A lone tyrosine, the only aromatic residue in the site, sits at one end of a largely helical surface where leucines and isoleucines lie among charged side chains. The target is a C2H2-type domain-containing protein from Euryarchaeota, and its partner is a 93-residue minibinder.

Target sequence: MEKEYKCRYCSEVFGKPLLLAQHVRSKHKRAKTREKRGAEKEKQAEQINKTIEAIGILKGLQVSPNLSAEEKKILGDVLMRIEELLAYSQKS

Starting binder: SERNRRMRLQIRRNLLMLIEMRIAFAKMPIEEKAEFARRHGRAVREKLAEMERIPEKQDDPDLEGLIKAEILLLEAMIMMMEQGLEEEAEAAS

Folding the sequences together gives this model.
């Protein structure tokens, strides 16, 4: 029962993972680099989008009539800290 | 209800802790980020799973919003920790 290691960019099949890695490195370097960079950008965008969505929800809660002034102050502190975090990340 | 109020209070505390954790994490050098992720990643994932077991619909729309906000920020924190581990691995290669 031999394992088959199929190249995801072409039809080549290899019996060992090292041979597949060498093949990808020599024949598909640009495609692999492009795929990795795209995946990294997508993950970063997803993280930022989740944070922005949470901010929107918390801002909506700040105007809720069902929360006390103390509860709204704490949400304001949370929002201030998140915005500071985002500004710090953009600068570095 | 009293349950809803207690949950809203607890989630506010959780959000503050999570934000402070993100700020501290963002300031860490690469090596400390990876160690933090290994030390605390399971606890953060367990908290996310706990929050996901709470029914999405609540009879208190403020509570519903707080639950969703905590889930979103927990997911973002997990992604940040995973990136920290990936950065360590790339620096070692």

All structures and binding outcomes here are computed predictions, not measurements. Each step alters the running best, initially the starting binder. Substituted residues belong to the binder, and the residues they touch belong to the target.

## Step 1: D62T and L72Y

In binder helix 3, D62 hydrogen-bonds to S64 and touches L61 and L67, while L72 lies against K50, E53 and A54. Does this variant hold the target as well as before?

Prediction: No, its modelled hold is far weaker. T62 loses the hydrogen bond, and Y72 trades A54 for I57. Either the missing bond or the bulky ring could be responsible.

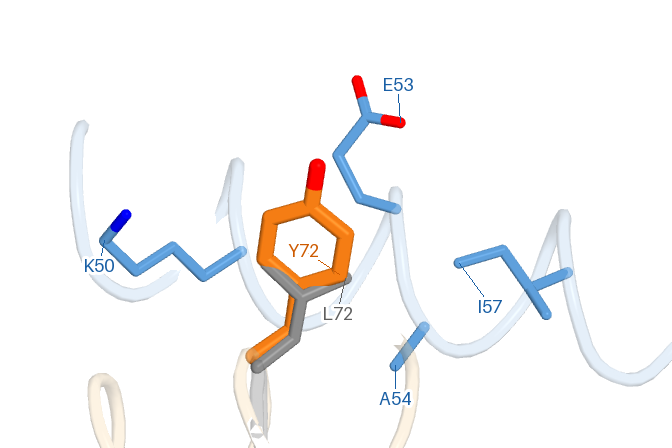
L72Y beside target K50, E53, A54 and I57, with the old side chain gray, the new one orange and target residues blue. Here and below, any dashes link polar atoms that lie close in one sampled model; some don't hold up in repeat predictions, and the text doesn't count them.

## Step 2: D62T and A69F

D62 bonds to S64, and A69, also in helix 3, rests on L58. Do these substitutions reduce affinity?

Prediction: Yes, computed affinity falls sharply. The variant cannot be placed reliably, so no contacts explain this. Phenylalanine may overcrowd a space suited to alanine, but D62T could also contribute.

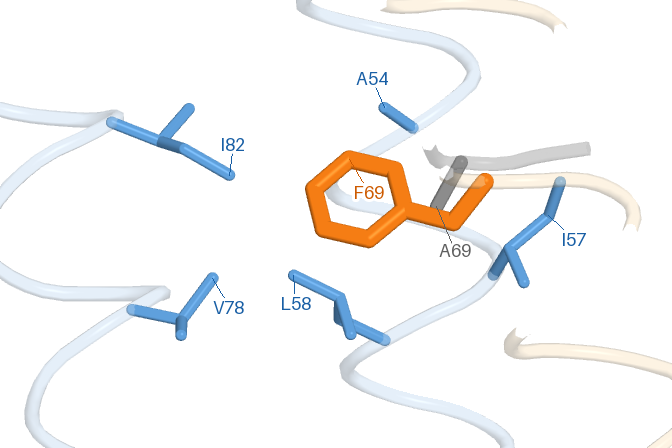
A69F with target A54, I57, L58, V78 and I82.

## Step 3: M80W and E86Q

Further along helix 3, M80 touches Q47 and E86 forms a salt bridge with K43. How does this variant compare with the running best?

Prediction: It is expected to bind worse. W80 adds a hydrogen bond to Q47, but neutral Q86 loses the bridge and only grazes K36 and E40. The new bond may not repay the lost charge pair.

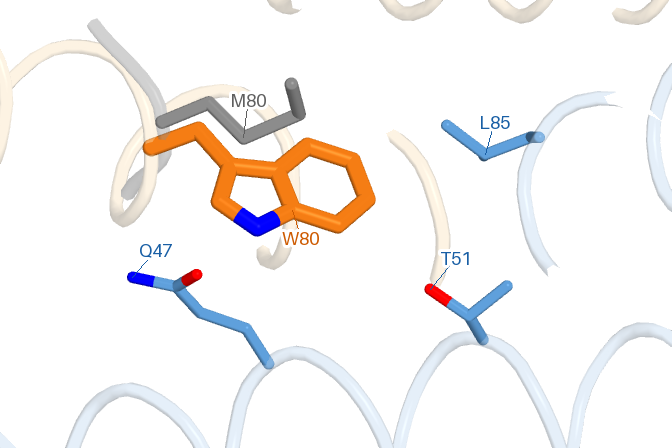
M80W with target Q47, T51 and L85.

## Step 4: G65M and K68F

In helix 3, G65 hardly reaches I57 and L61, while K68 pairs with E53 and leans on I57. Would you keep this variant or drop it?

Prediction: Drop it; predicted binding suffers. M65 settles against I57 and L61, and F68 against E53 and I57. Leaving the target's glutamate without its positive partner may outweigh the added packing, or methionine may fit poorly.

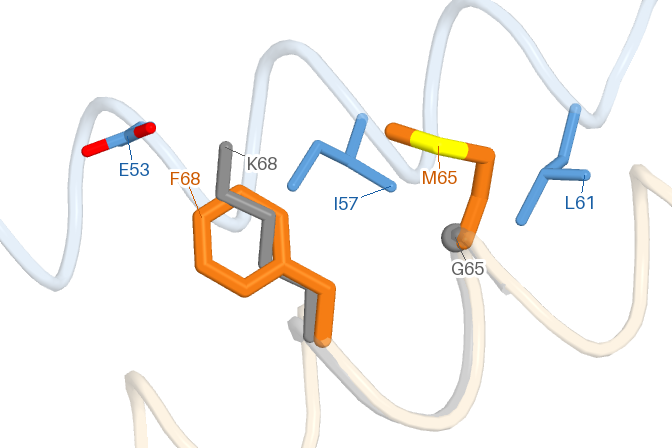
K68F and G65M with target E53, I57 and L61.

## Step 5: I23V and L66F

I23, in helix 1, contacts R81 and L85, and L66, in helix 3, contacts L61. Is this variant stronger or weaker than the running best?

Prediction: Stronger, as modelled, and both substitutions carry forward. V23 keeps L85, while F66 reaches L67 as well as L61. Wider hydrophobic coverage or an easier fit for valine could explain the gain.

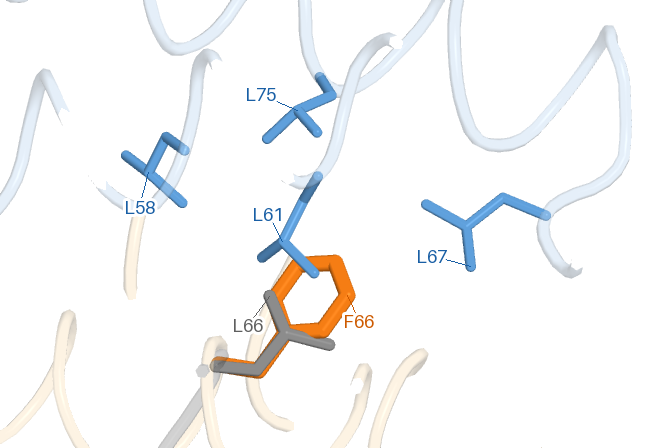
L66F with target L58, L61, L67 and L75.

## Step 6: D62L and E90Y

D62 bonds to S64 in a target loop. At the other end of helix 3, E90 pairs with K36 but lies near the like-charged E40. Is this variant worth synthesizing for tighter binding?

Prediction: No, it is expected to bind worse. L62 touches N66 and L67 but cannot make the hydrogen bond, and Y90 finds no lasting partner. Every variant lacking D62 fares badly, suggesting that its polar contact matters.

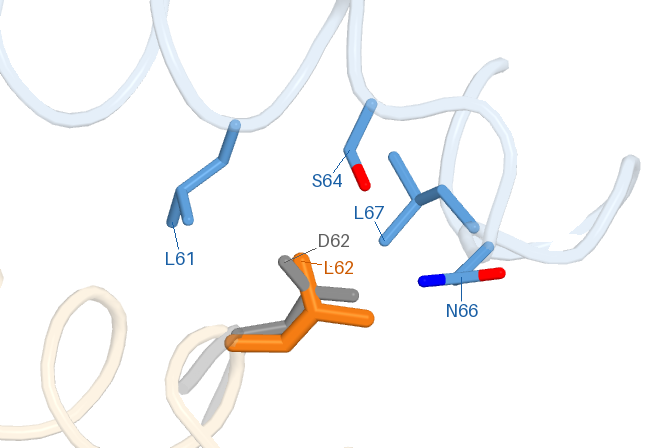
D62L with target L61, S64, N66 and L67.

## Step 7: I19V and K68F

I19, in helix 1, lies against V78, R81 and I82, and K68 pairs with E53. Does this variant hold on as well as before?

Prediction: Yes, about as well in the model, so the running best stays. V19 gives up V78 and F68 loses the salt bridge, while binder V23 gains R81. Both substitutions may be tolerated, or their effects may cancel.

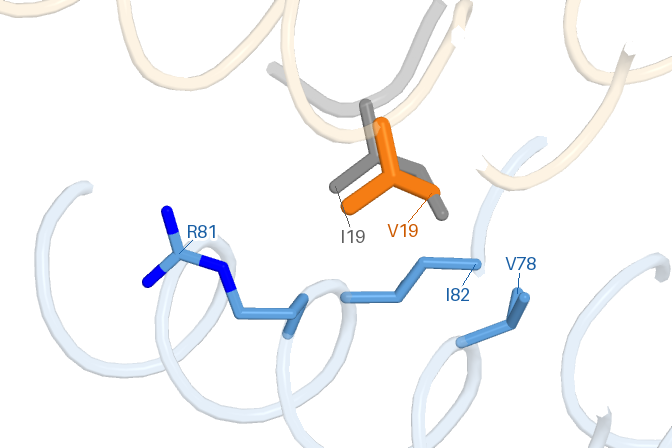
I19V with target V78, R81 and I82.

## Step 8: L72A and L73K

Both helix 3 leucines touch A54, with L72 also meeting K50 and E53, and L73 meeting T51. Do these substitutions reduce affinity?

Prediction: Yes, predicted affinity drops steeply. No dependable bound arrangement emerges. Plausibly, alanine removes packing while lysine forces a charge into a sheltered spot.

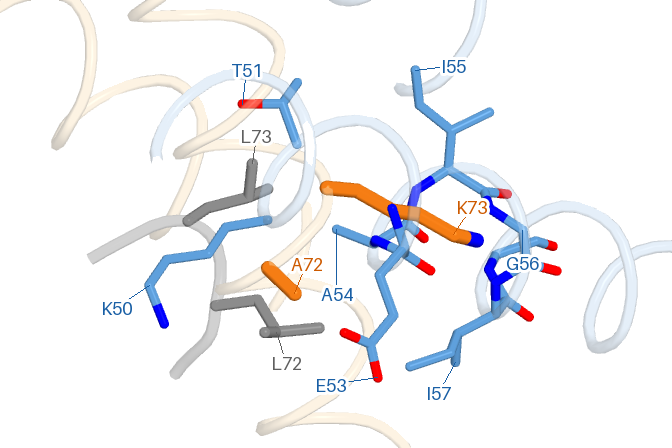
L72A and L73K laid onto the earlier design's pose, near target K50, T51, E53 and A54.

## Step 9: R12M and I19V

In helix 1, R12 rests on I74, and I19 on V78, R81 and I82. How does this variant compare with the running best?

Prediction: It is computed to bind better, and both substitutions carry forward. M12 contacts E71, I74 and L75, while V19 keeps R81 and I82. A nonpolar chain probably suits target I74 and L75 better than arginine does, though valine may share the credit.

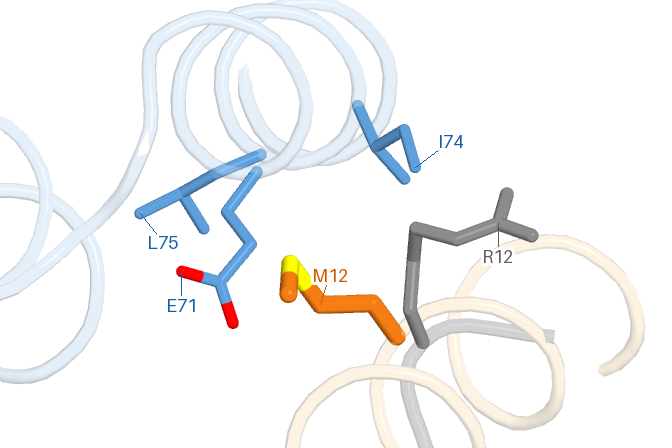
R12M with target E71, I74 and L75.

## Step 10: G65P and F66S

G65 skims I57 and L61, while F66 now nestles among L58, L61, L67 and L75. Would you keep this variant or drop it?

Prediction: Either way; predicted binding hardly shifts, and the running best stays. P65 meets L61, which S66 only brushes. Proline may compensate, or the ring may matter less than its contacts suggest.

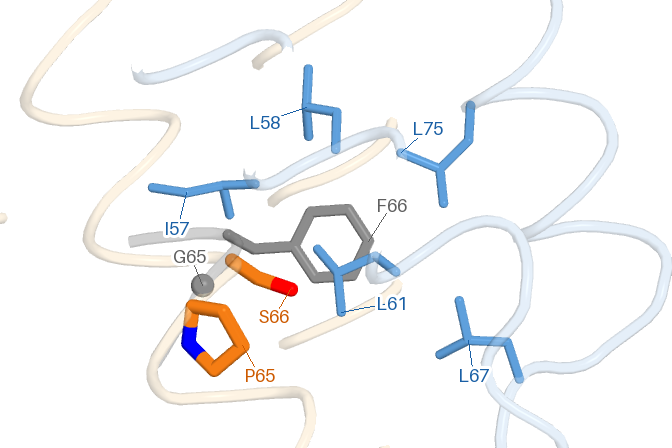
F66S and G65P with target I57, L58, L61, L67 and L75.

## Step 11: R8P and R22P

In helix 1, R8 pairs with E71 and touches L67, while R22 hydrogen-bonds to T51 and touches L85. Is this variant stronger or weaker?

Prediction: Neither; it is modelled about on par and is not adopted. Both polar links vanish, and proline usually strains helices. New salt bridges from binder R13 and K27 to target E70 and E84 may offset this.

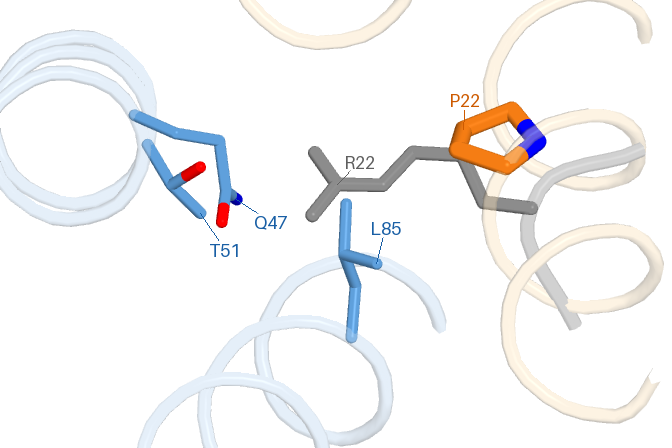
R22P with target Q47, T51 and L85.

## Step 12: M12L and V19S

M12 contacts E71, I74 and L75, and V19 contacts R81 and I82. Is this variant worth synthesizing for tighter binding?

Prediction: Yes, predicted binding improves, and both substitutions carry forward. L12 keeps the same partners, S19 retains only R81, and binder R13 gains a salt bridge to E70 as binder E20 loses its bridge to R81. Less flexible leucine may fit the hydrophobic patch more readily, but the contacts do not settle the cause.

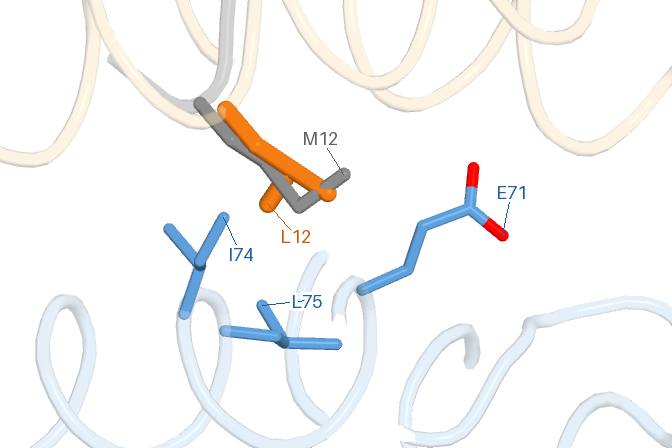
M12L with target E71, I74 and L75.

## Step 13: A26I and L73V

A26, in helix 1, touches the lone tyrosine, Y88, and L73 touches T51 and A54. Does this variant hold on as well as before?

Prediction: Yes, its computed hold is similar, and the running best stays. I26 adds L85 and S89, while V73 scarcely reaches A54. Packing gained in one place may balance packing lost in the other.

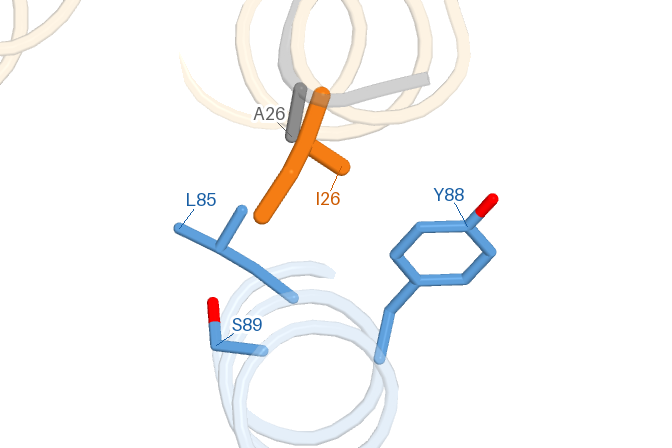
A26I with target L85, Y88 and S89.

## Step 14: R22N and E90Y

R22 bonds to T51 and rests on L85, while E90 pairs with K36. Do these substitutions reduce affinity?

Prediction: No, modelled affinity seems steady, and neither is retained. N22 still touches L85 and Y90 touches K36, so the lost polar links look dispensable. This points toward D62L as the liability in step 6.

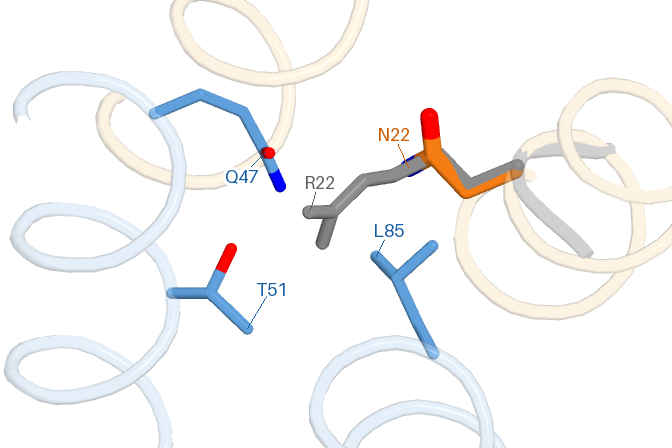
R22N with target Q47, T51 and L85.

## Step 15: F66I and M79I

F66 sits in the target's leucine cluster, and M79, also in helix 3, meets E46, Q47 and K50. How does this variant compare with the running best?

Prediction: It is expected to bind comparably and is not adopted. I66 only grazes L61, while I79 adds K43. Again, the ring's contacts appear replaceable.

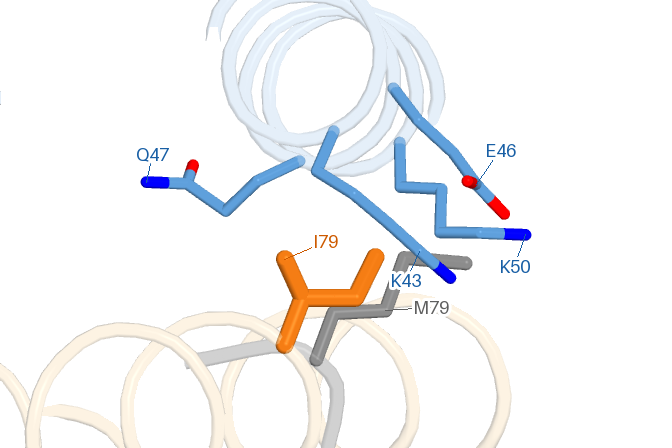
M79I with target K43, E46, Q47 and K50.

## Step 16: S19T and F66L

S19 touches R81, and F66 touches L58, L61, L67 and L75. Would you keep this variant or drop it?

Prediction: Either way; computed binding holds level, and the running best stays. T19 adds I82, while L66 keeps only L61. Unless threonine masks a loss, leucine serves about as well as phenylalanine.

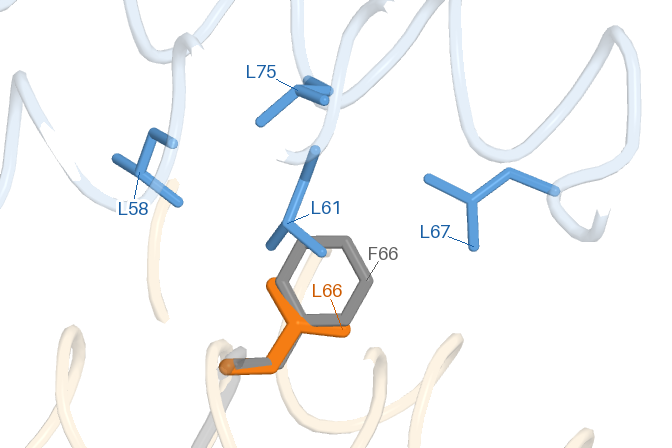
F66L with target L58, L61, L67 and L75.

## What the predictions favor

The overall best comes from step 12. It carries R12L, I19S, I23V and L66F and is predicted to bind far better than the start, with a confidently modelled interface.

Final binder: SERNRRMRLQILRNLLMLSEMRVAFAKMPIEEKAEFARRHGRAVREKLAEMERIPEKQDDPDLEGFIKAEILLLEAMIMMMEQGLEEEAEAAS

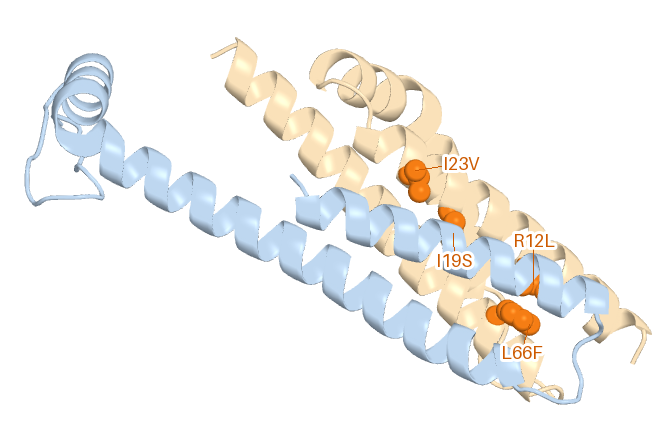
The final complex, with the target pale blue, the binder pale orange and side chains that differ from the start as orange spheres.

Because substitutions come in pairs, single-position preferences are inferences. On binder helix 1, the predictions favor a nonpolar residue such as leucine at 12, facing target I74 and L75, with modest side chains at 19 and 23 near target R81 and L85.

On binder helix 3, they favor aspartate at 62 to bond with target S64, a small residue at 69 against target L58, and aliphatic residues at 72 and 73 around target A54. Binder K68 and E86 supply salt bridges worth keeping, on weaker evidence. Binder positions 8, 22, 26, 66, 79 and 90 appear more forgiving.

The predictions argue against replacing binder D62, putting aromatic bulk at 69 or 72, or shrinking 72 while charging 73. Extra contacts alone are no assurance of better predicted binding.